Q: Which surface of the target does this nanobody cover? The target is barrier-to-autointegration factor-like protein from the naked mole-rat, Heterocephalus glaber.

Target sequence: MVTLGGPGGTKDMEPMSPGLRAFLSEPMGEKDVCWVDGVSRELAVNLVAKGFSKAYILLGQFLLMHKDEDEFQKWLIDCCGATECEARRSTTCLKEWCTCFL

Starting nanobody: QVKLEESGGGSVQTGGSLRLTCAASGRTSSIFFVGWFRQAPGKEREFVSGILLENGNTGYADSVKGRFTISRDNAKNTVDLQMNSLKPEDTAIYYCAAYGFSYDDGRESIKIYWGQGTQVTVSS

A: It covers a largely hydrophobic helical face, from target Y56 to L64, along with the loop around target M28 and, near the target's C-terminus, W97 and L102. All three binding loops (CDRs) take part, as does the binder's framework residue F47. Numbering is sequential along each chain and follows no antibody scheme. All structures and binding changes here are computed predictions, not laboratory measurements.

Q: What does the binder mutation I112D do?

A: The modelled interaction gets weaker. In CDR3, I112 rests against target L102, whereas aspartate finds no lasting partner. A short, charged side chain probably suits this greasy spot poorly. The starting design remains the current lead.

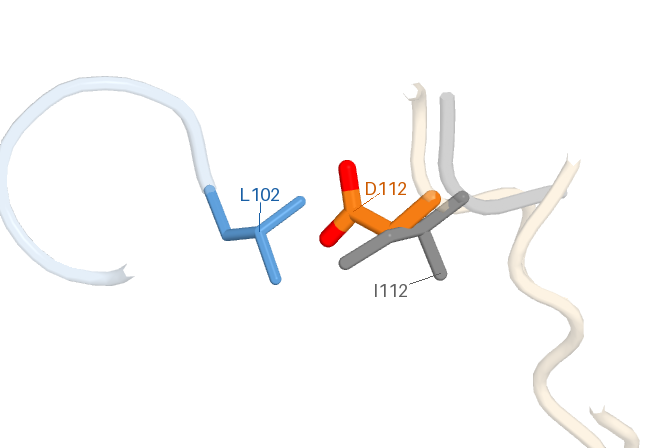
I112D beside target L102, with the old side chain in gray, the new one in orange and the target in blue. Here and below, any dashes link polar atoms that lie close in one sampled model; some don't hold up in repeat predictions, and the text doesn't count them.

Q: How about G59V/F101G?

A: This variant has a much weaker modelled interaction. Binder G59 in CDR2 only grazes target L64, while binder F101 in CDR3 lies against target G29 and Y56. The variant cannot be placed reliably on the target. Losing the aromatic ring is a plausible cause, but so is crowding by valine.

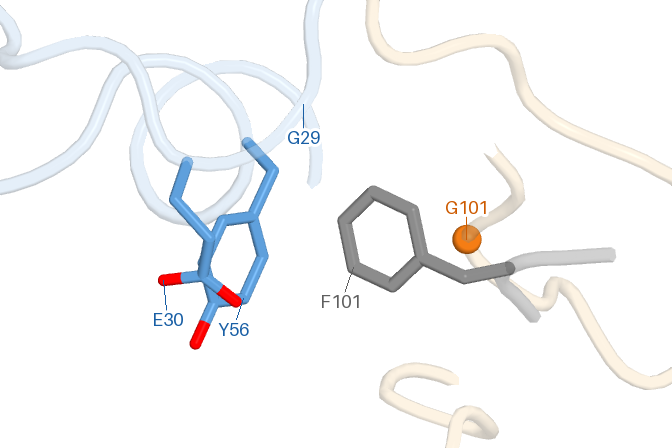
F101G overlaid on the earlier pose, near target G29, E30 and Y56.

Q: And S109H?

A: The modelled interaction gets stronger, and S109H joins the current lead. Neither serine nor histidine holds a steady target contact from this CDR3 position, so the contacts do not explain the gain.

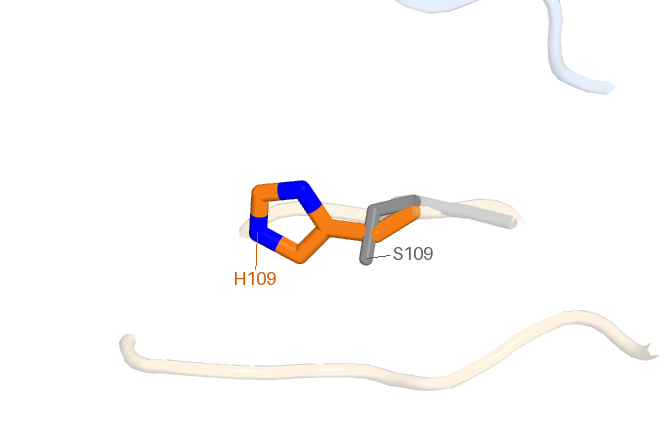
S109H, with no target residue close enough to draw.

Q: What happens with I51Y/I110W?

A: The pair strengthens the modelled interaction, and both mutations carry forward. CDR2 position 51 just brushes target L64 with either residue. In CDR3, tryptophan keeps isoleucine's contacts with target M28 and W97, while F32 in CDR1 gains target L59, G60 and L63. Broader hydrophobic packing may help, but neither mutation can take the credit alone.

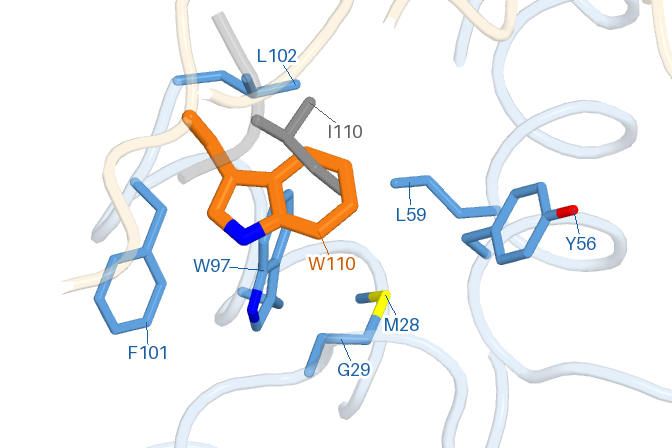
I110W among target M28, G29, Y56, L59, W97, F101 and L102.

Q: What comes of G50S/E54D?

A: The modelled interaction becomes far weaker. In the current lead's CDR2, G50 skims target L64 and E54 leans on target I57. The variant has no dependable pose. Serine may need room that glycine does not, or the shorter aspartate may fit less well against the helix.

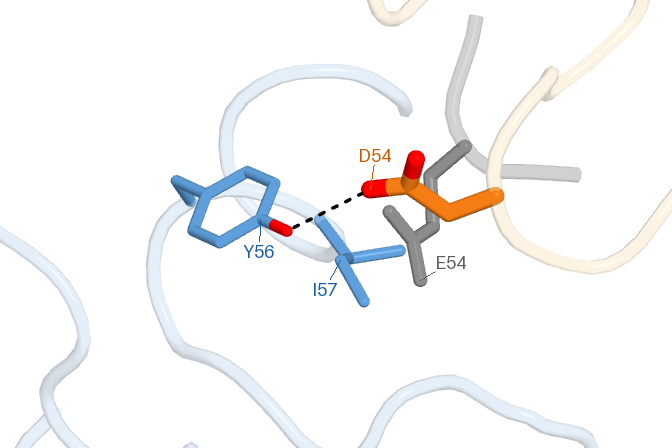
E54D beside target Y56 and I57.

Q: What about the charge reversal E108K?

A: In this background, it makes the modelled interaction much weaker. E108 in CDR3 sits against target P27 and hydrogen-bonds to the backbone of target M28 and G29. Lysine trades these for a salt bridge to target E30, while binder W110 adds contacts with target Y56 and L59. With W110 present, the new arrangement apparently fails to make up for the old.

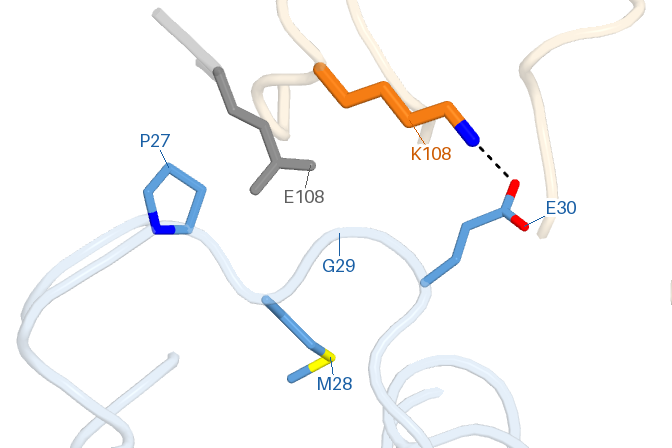
E108K near target P27, M28, G29 and E30.

Q: How does E54Y fare?

A: The modelled interaction is essentially unchanged, so the current lead keeps E54. Tyrosine meets target I57 just as glutamate does, which suggests that this contact does not need a negative charge.

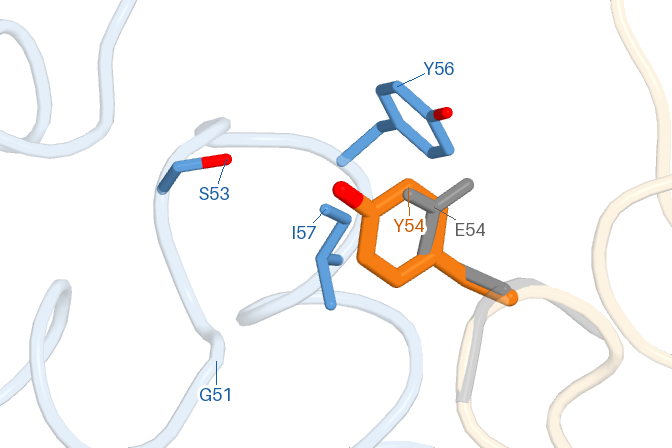
E54Y with target G51, S53, Y56 and I57.

Q: And Y51R/L52D, in CDR2?

A: That weakens the modelled interaction sharply. Binder Y51 hardly reaches target L64, but binder L52 nestles against target G60 and L64. No trustworthy pose emerges for the variant. Burying aspartate on that nonpolar patch would probably be costly, though arginine may also disturb the loop.

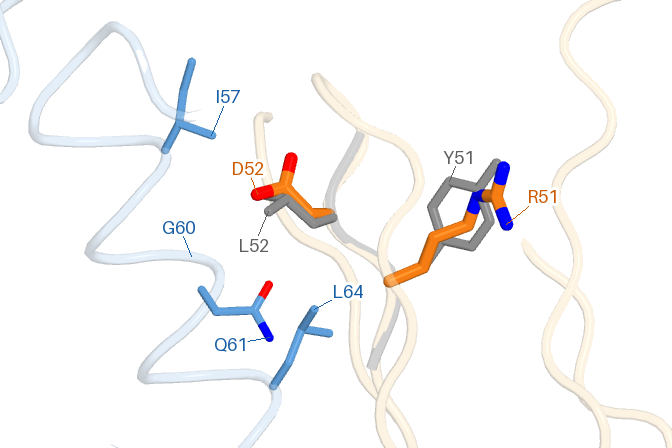
Y51R/L52D overlaid on the earlier pose, with target I57, G60, Q61 and L64.

Q: What does G59L/E108G give?

A: A far weaker modelled interaction, with the binder's placement left uncertain. Glycine lacks the side chain that binder E108 offers to target P27, M28 and G29. Leucine adds bulk where binder G59 only just meets target L64. Either change could be responsible.

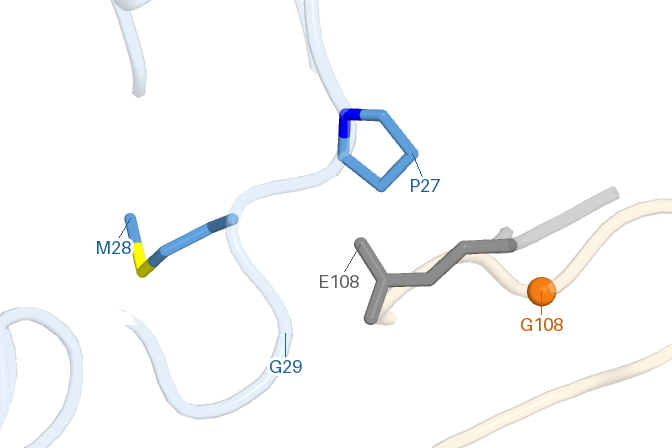
E108G overlaid on the earlier pose, beside target P27, M28 and G29.

Q: How about G50Y/L52H?

A: The modelled interaction gets much weaker. A large ring replaces binder G50 close to target L64, and polar histidine replaces the leucine covering target G60 and L64. Crowding and a poorer hydrophobic match are both possible, but there is no reliable pose to check them against.

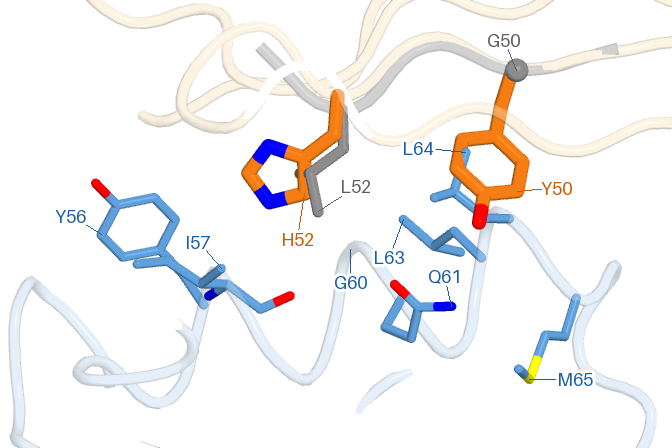
G50Y/L52H overlaid on the earlier pose, with target Y56, I57, G60, Q61, L63, L64 and M65.

Q: What happens with F32I/E54W?

A: This pair greatly weakens the modelled interaction and leaves the pose unresolved. In the current lead, F32 spans target Y56, L59, G60 and L63, and binder E54 touches target I57. Since tyrosine is tolerated at binder position 54, losing the flat F32 ring is a reasonable suspect, although the larger tryptophan cannot be cleared.

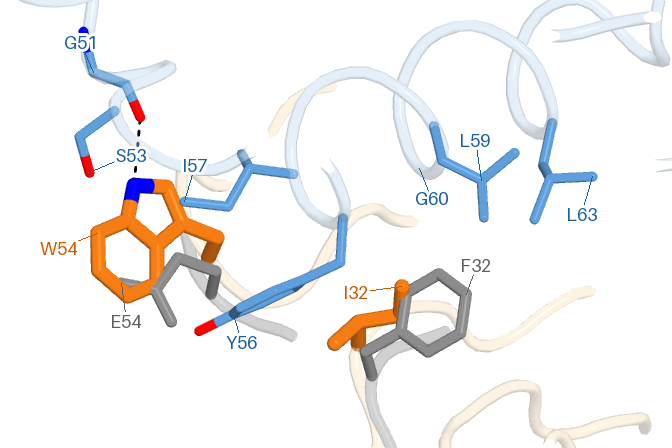
F32I/E54W among target G51, S53, Y56, I57, L59, G60 and L63.

Q: And E108S/I112F?

A: The modelled interaction is much weaker. Serine stays against target P27 but lacks glutamate's hydrogen bonds to the backbone of target M28 and G29. Phenylalanine, though hydrophobic, does not keep isoleucine's contact with target L102. CDR3 loses contacts in two places, and both losses may contribute.

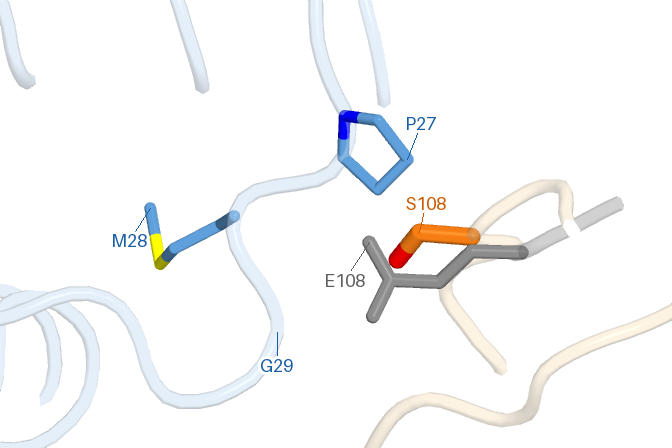
E108S beside target P27, M28 and G29.

Q: What is the effect of F32E/G59E?

A: It leaves the modelled interaction far weaker, with no convincing pose. One glutamate replaces the ring lying across target Y56, L59, G60 and L63, and the other replaces a glycine at the edge of target L64. These surfaces probably offer a carboxylate little in exchange for the water it must shed.

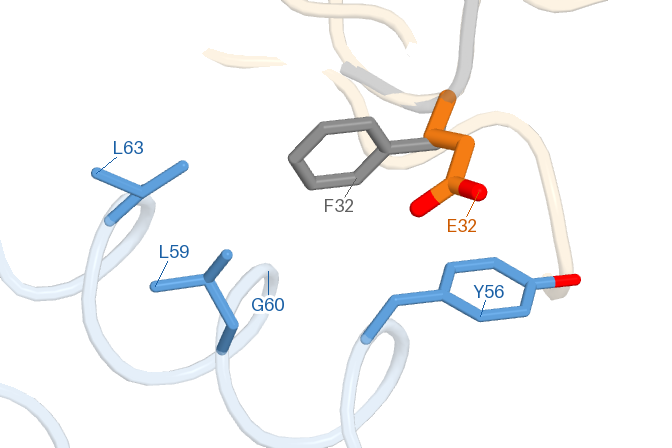
F32E overlaid on the earlier pose, with target Y56, L59, G60 and L63.

Q: How does Y51L/L52M fare?

A: The modelled interaction gets weaker. Binder position 51 still only grazes target L64. Methionine keeps leucine's contact with target G60, but leaves target L64 for Y56 and I57. Binder F32 also loses target G60, and binder N57 loses its hydrogen bond to target Q61. Hydrophobicity alone seems insufficient here, since side-chain shape may set how CDR2 sits.

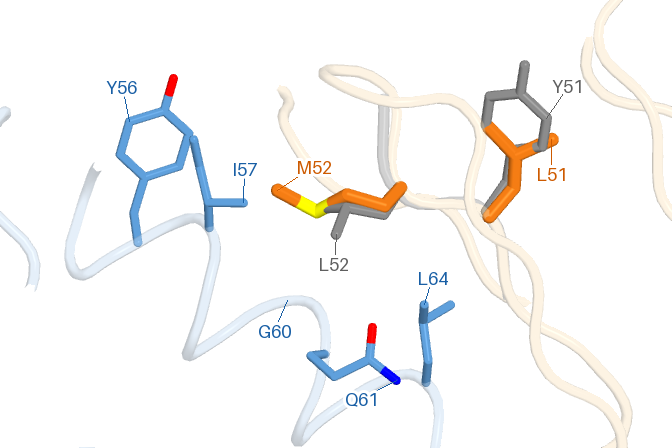
Y51L/L52M near target Y56, I57, G60, Q61 and L64.

Q: What about W110I/I112L?

A: The modelled interaction holds about level, and the current lead stays as it is. Binder I110 keeps target M28 and W97 and picks up target L102, which binder position 112 releases on becoming leucine. Binder F32 loses target L59, G60 and L63. Neither W110 nor those extra F32 contacts appear indispensable, though the two mutations could be offsetting each other.

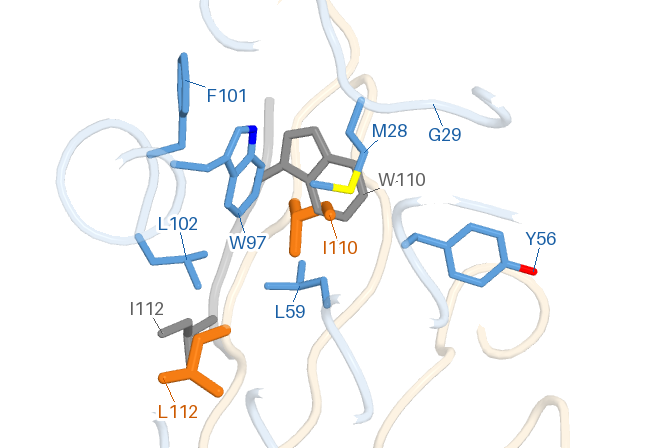
W110I/I112L among target M28, G29, Y56, L59, W97, F101 and L102.

Q: And F33Y/Y99D?

A: The modelled interaction weakens greatly. F33 in CDR1 covers target L63 and L64, and Y99 in CDR3 bridges target L63 and L102. The variant has no credible pose. Both mutations bring more polarity to a cluster of leucines, which is probably unfavorable, but their effects cannot be separated.

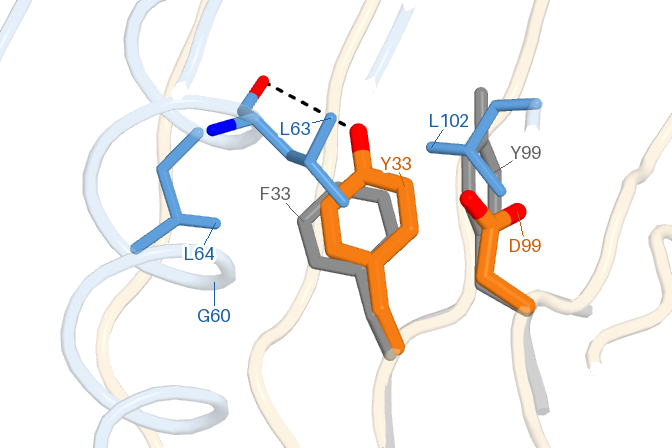
F33Y/Y99D with target G60, L63, L64 and L102.

Q: What does G50A/Y51L do?

A: It makes the modelled interaction much weaker. Both positions still skim target L64, and the only contact lost is between binder F32 and target G60, which hardly explains so large a drop. Every variant replacing binder G50 fares badly, hinting at a need for glycine's small size or backbone freedom, but each carries a second mutation.

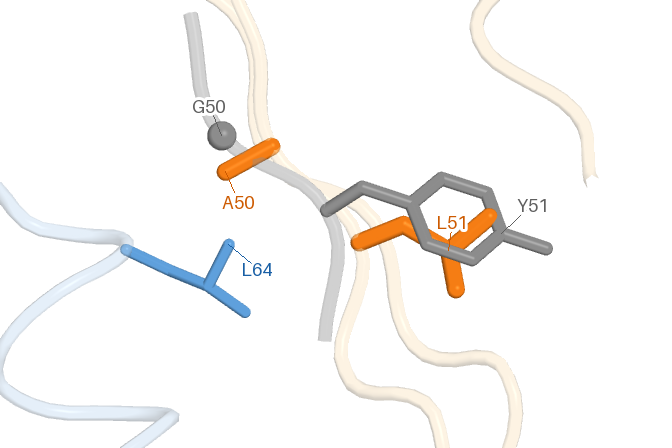
G50A/Y51L beside target L64.

Q: How about Y99E/E108G?

A: The result is a far weaker modelled interaction. Binder position 99 now scarcely reaches target L63 and L102, and position 108 keeps only a faint touch on target P27, M28 and G29. Binder F32 also loses target L59, G60 and L63. A new hydrogen bond from binder Y103 to target E30 and a contact between binder W110 and target L102 apparently cannot compensate.

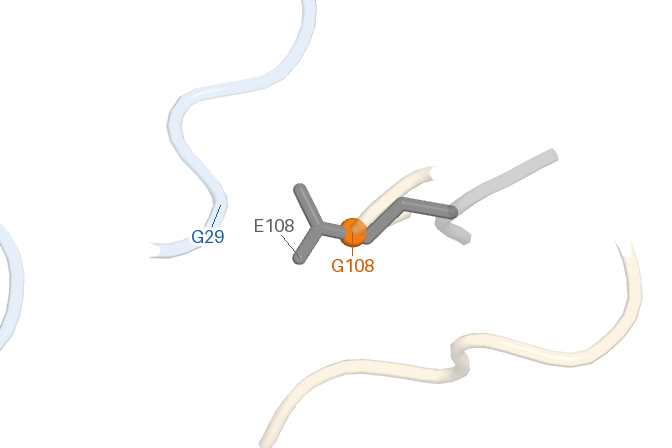
E108G near target G29, with the old binder overlaid on the new pose.

Q: What happens with E108K/W110I?

A: The modelled interaction gets stronger, and this variant becomes the current lead. Lysine gives up glutamate's hold on target P27, M28 and G29 to lie against target E30 and form a salt bridge with it. Binder R107 and H109 now cover target P27. Binder I110 keeps target M28 and W97, while binder F32 loses target L59, G60 and L63.

This variant differs from the earlier E108K variant only at position 110, so that residue decides how the lysine-bearing design fares. The smaller isoleucine may let CDR3 settle against target P27 and E30 together.

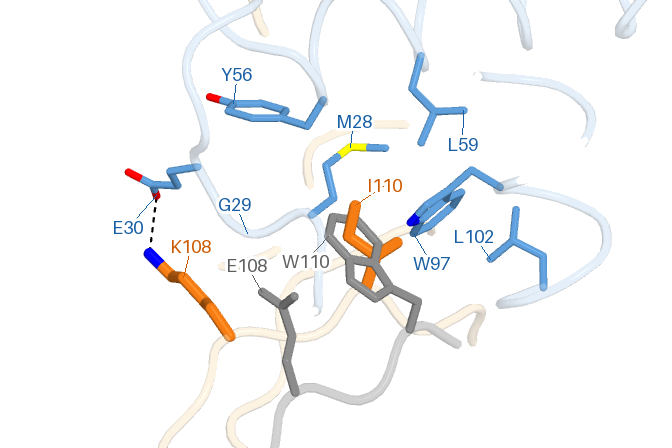
E108K/W110I among target M28, G29, E30, Y56, L59, W97 and L102.

Q: Which design comes out best overall?

A: That one, with a modelled interaction much stronger than the starting design's. It carries I51Y/E108K/S109H, and position 110 is back to its original isoleucine.

Final nanobody: QVKLEESGGGSVQTGGSLRLTCAASGRTSSIFFVGWFRQAPGKEREFVSGYLLENGNTGYADSVKGRFTISRDNAKNTVDLQMNSLKPEDTAIYYCAAYGFSYDDGRKHIKIYWGQGTQVTVSS

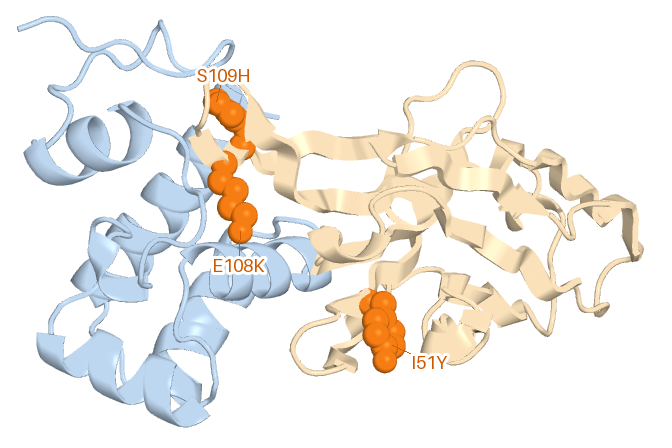
The whole final complex, with the target pale blue, the binder pale orange and side chains that differ from the start as orange spheres.

Q: So what does this target want from a binder?

A: The predictions favor aromatic and aliphatic side chains over the helical face. Binder F32 and F101 meet target Y56, binder F33 and Y99 share target L63, and binder F33, F47 and L52 surround target L64. Binder N57 adds a hydrogen bond to target Q61, while binder position 54 accepts glutamate or tyrosine against target I57.

Further along CDR3, they favor hydrophobic cover from I110 on target M28 and W97, and from I112 on target L102. The target's loop can be engaged through its backbone by binder E108 or, in the best design, through target E30 by binder K108 paired with I110. Binder H109 is favored too, whereas Y51 is retained without its effect being isolated.

The predictions argue against combining K108 with W110, putting charges on the hydrophobic patch, removing the aromatic rings that cover it, or enlarging binder G50 and G59. Most of those warnings rest on paired mutations, so they are firmer as a pattern than for any single position.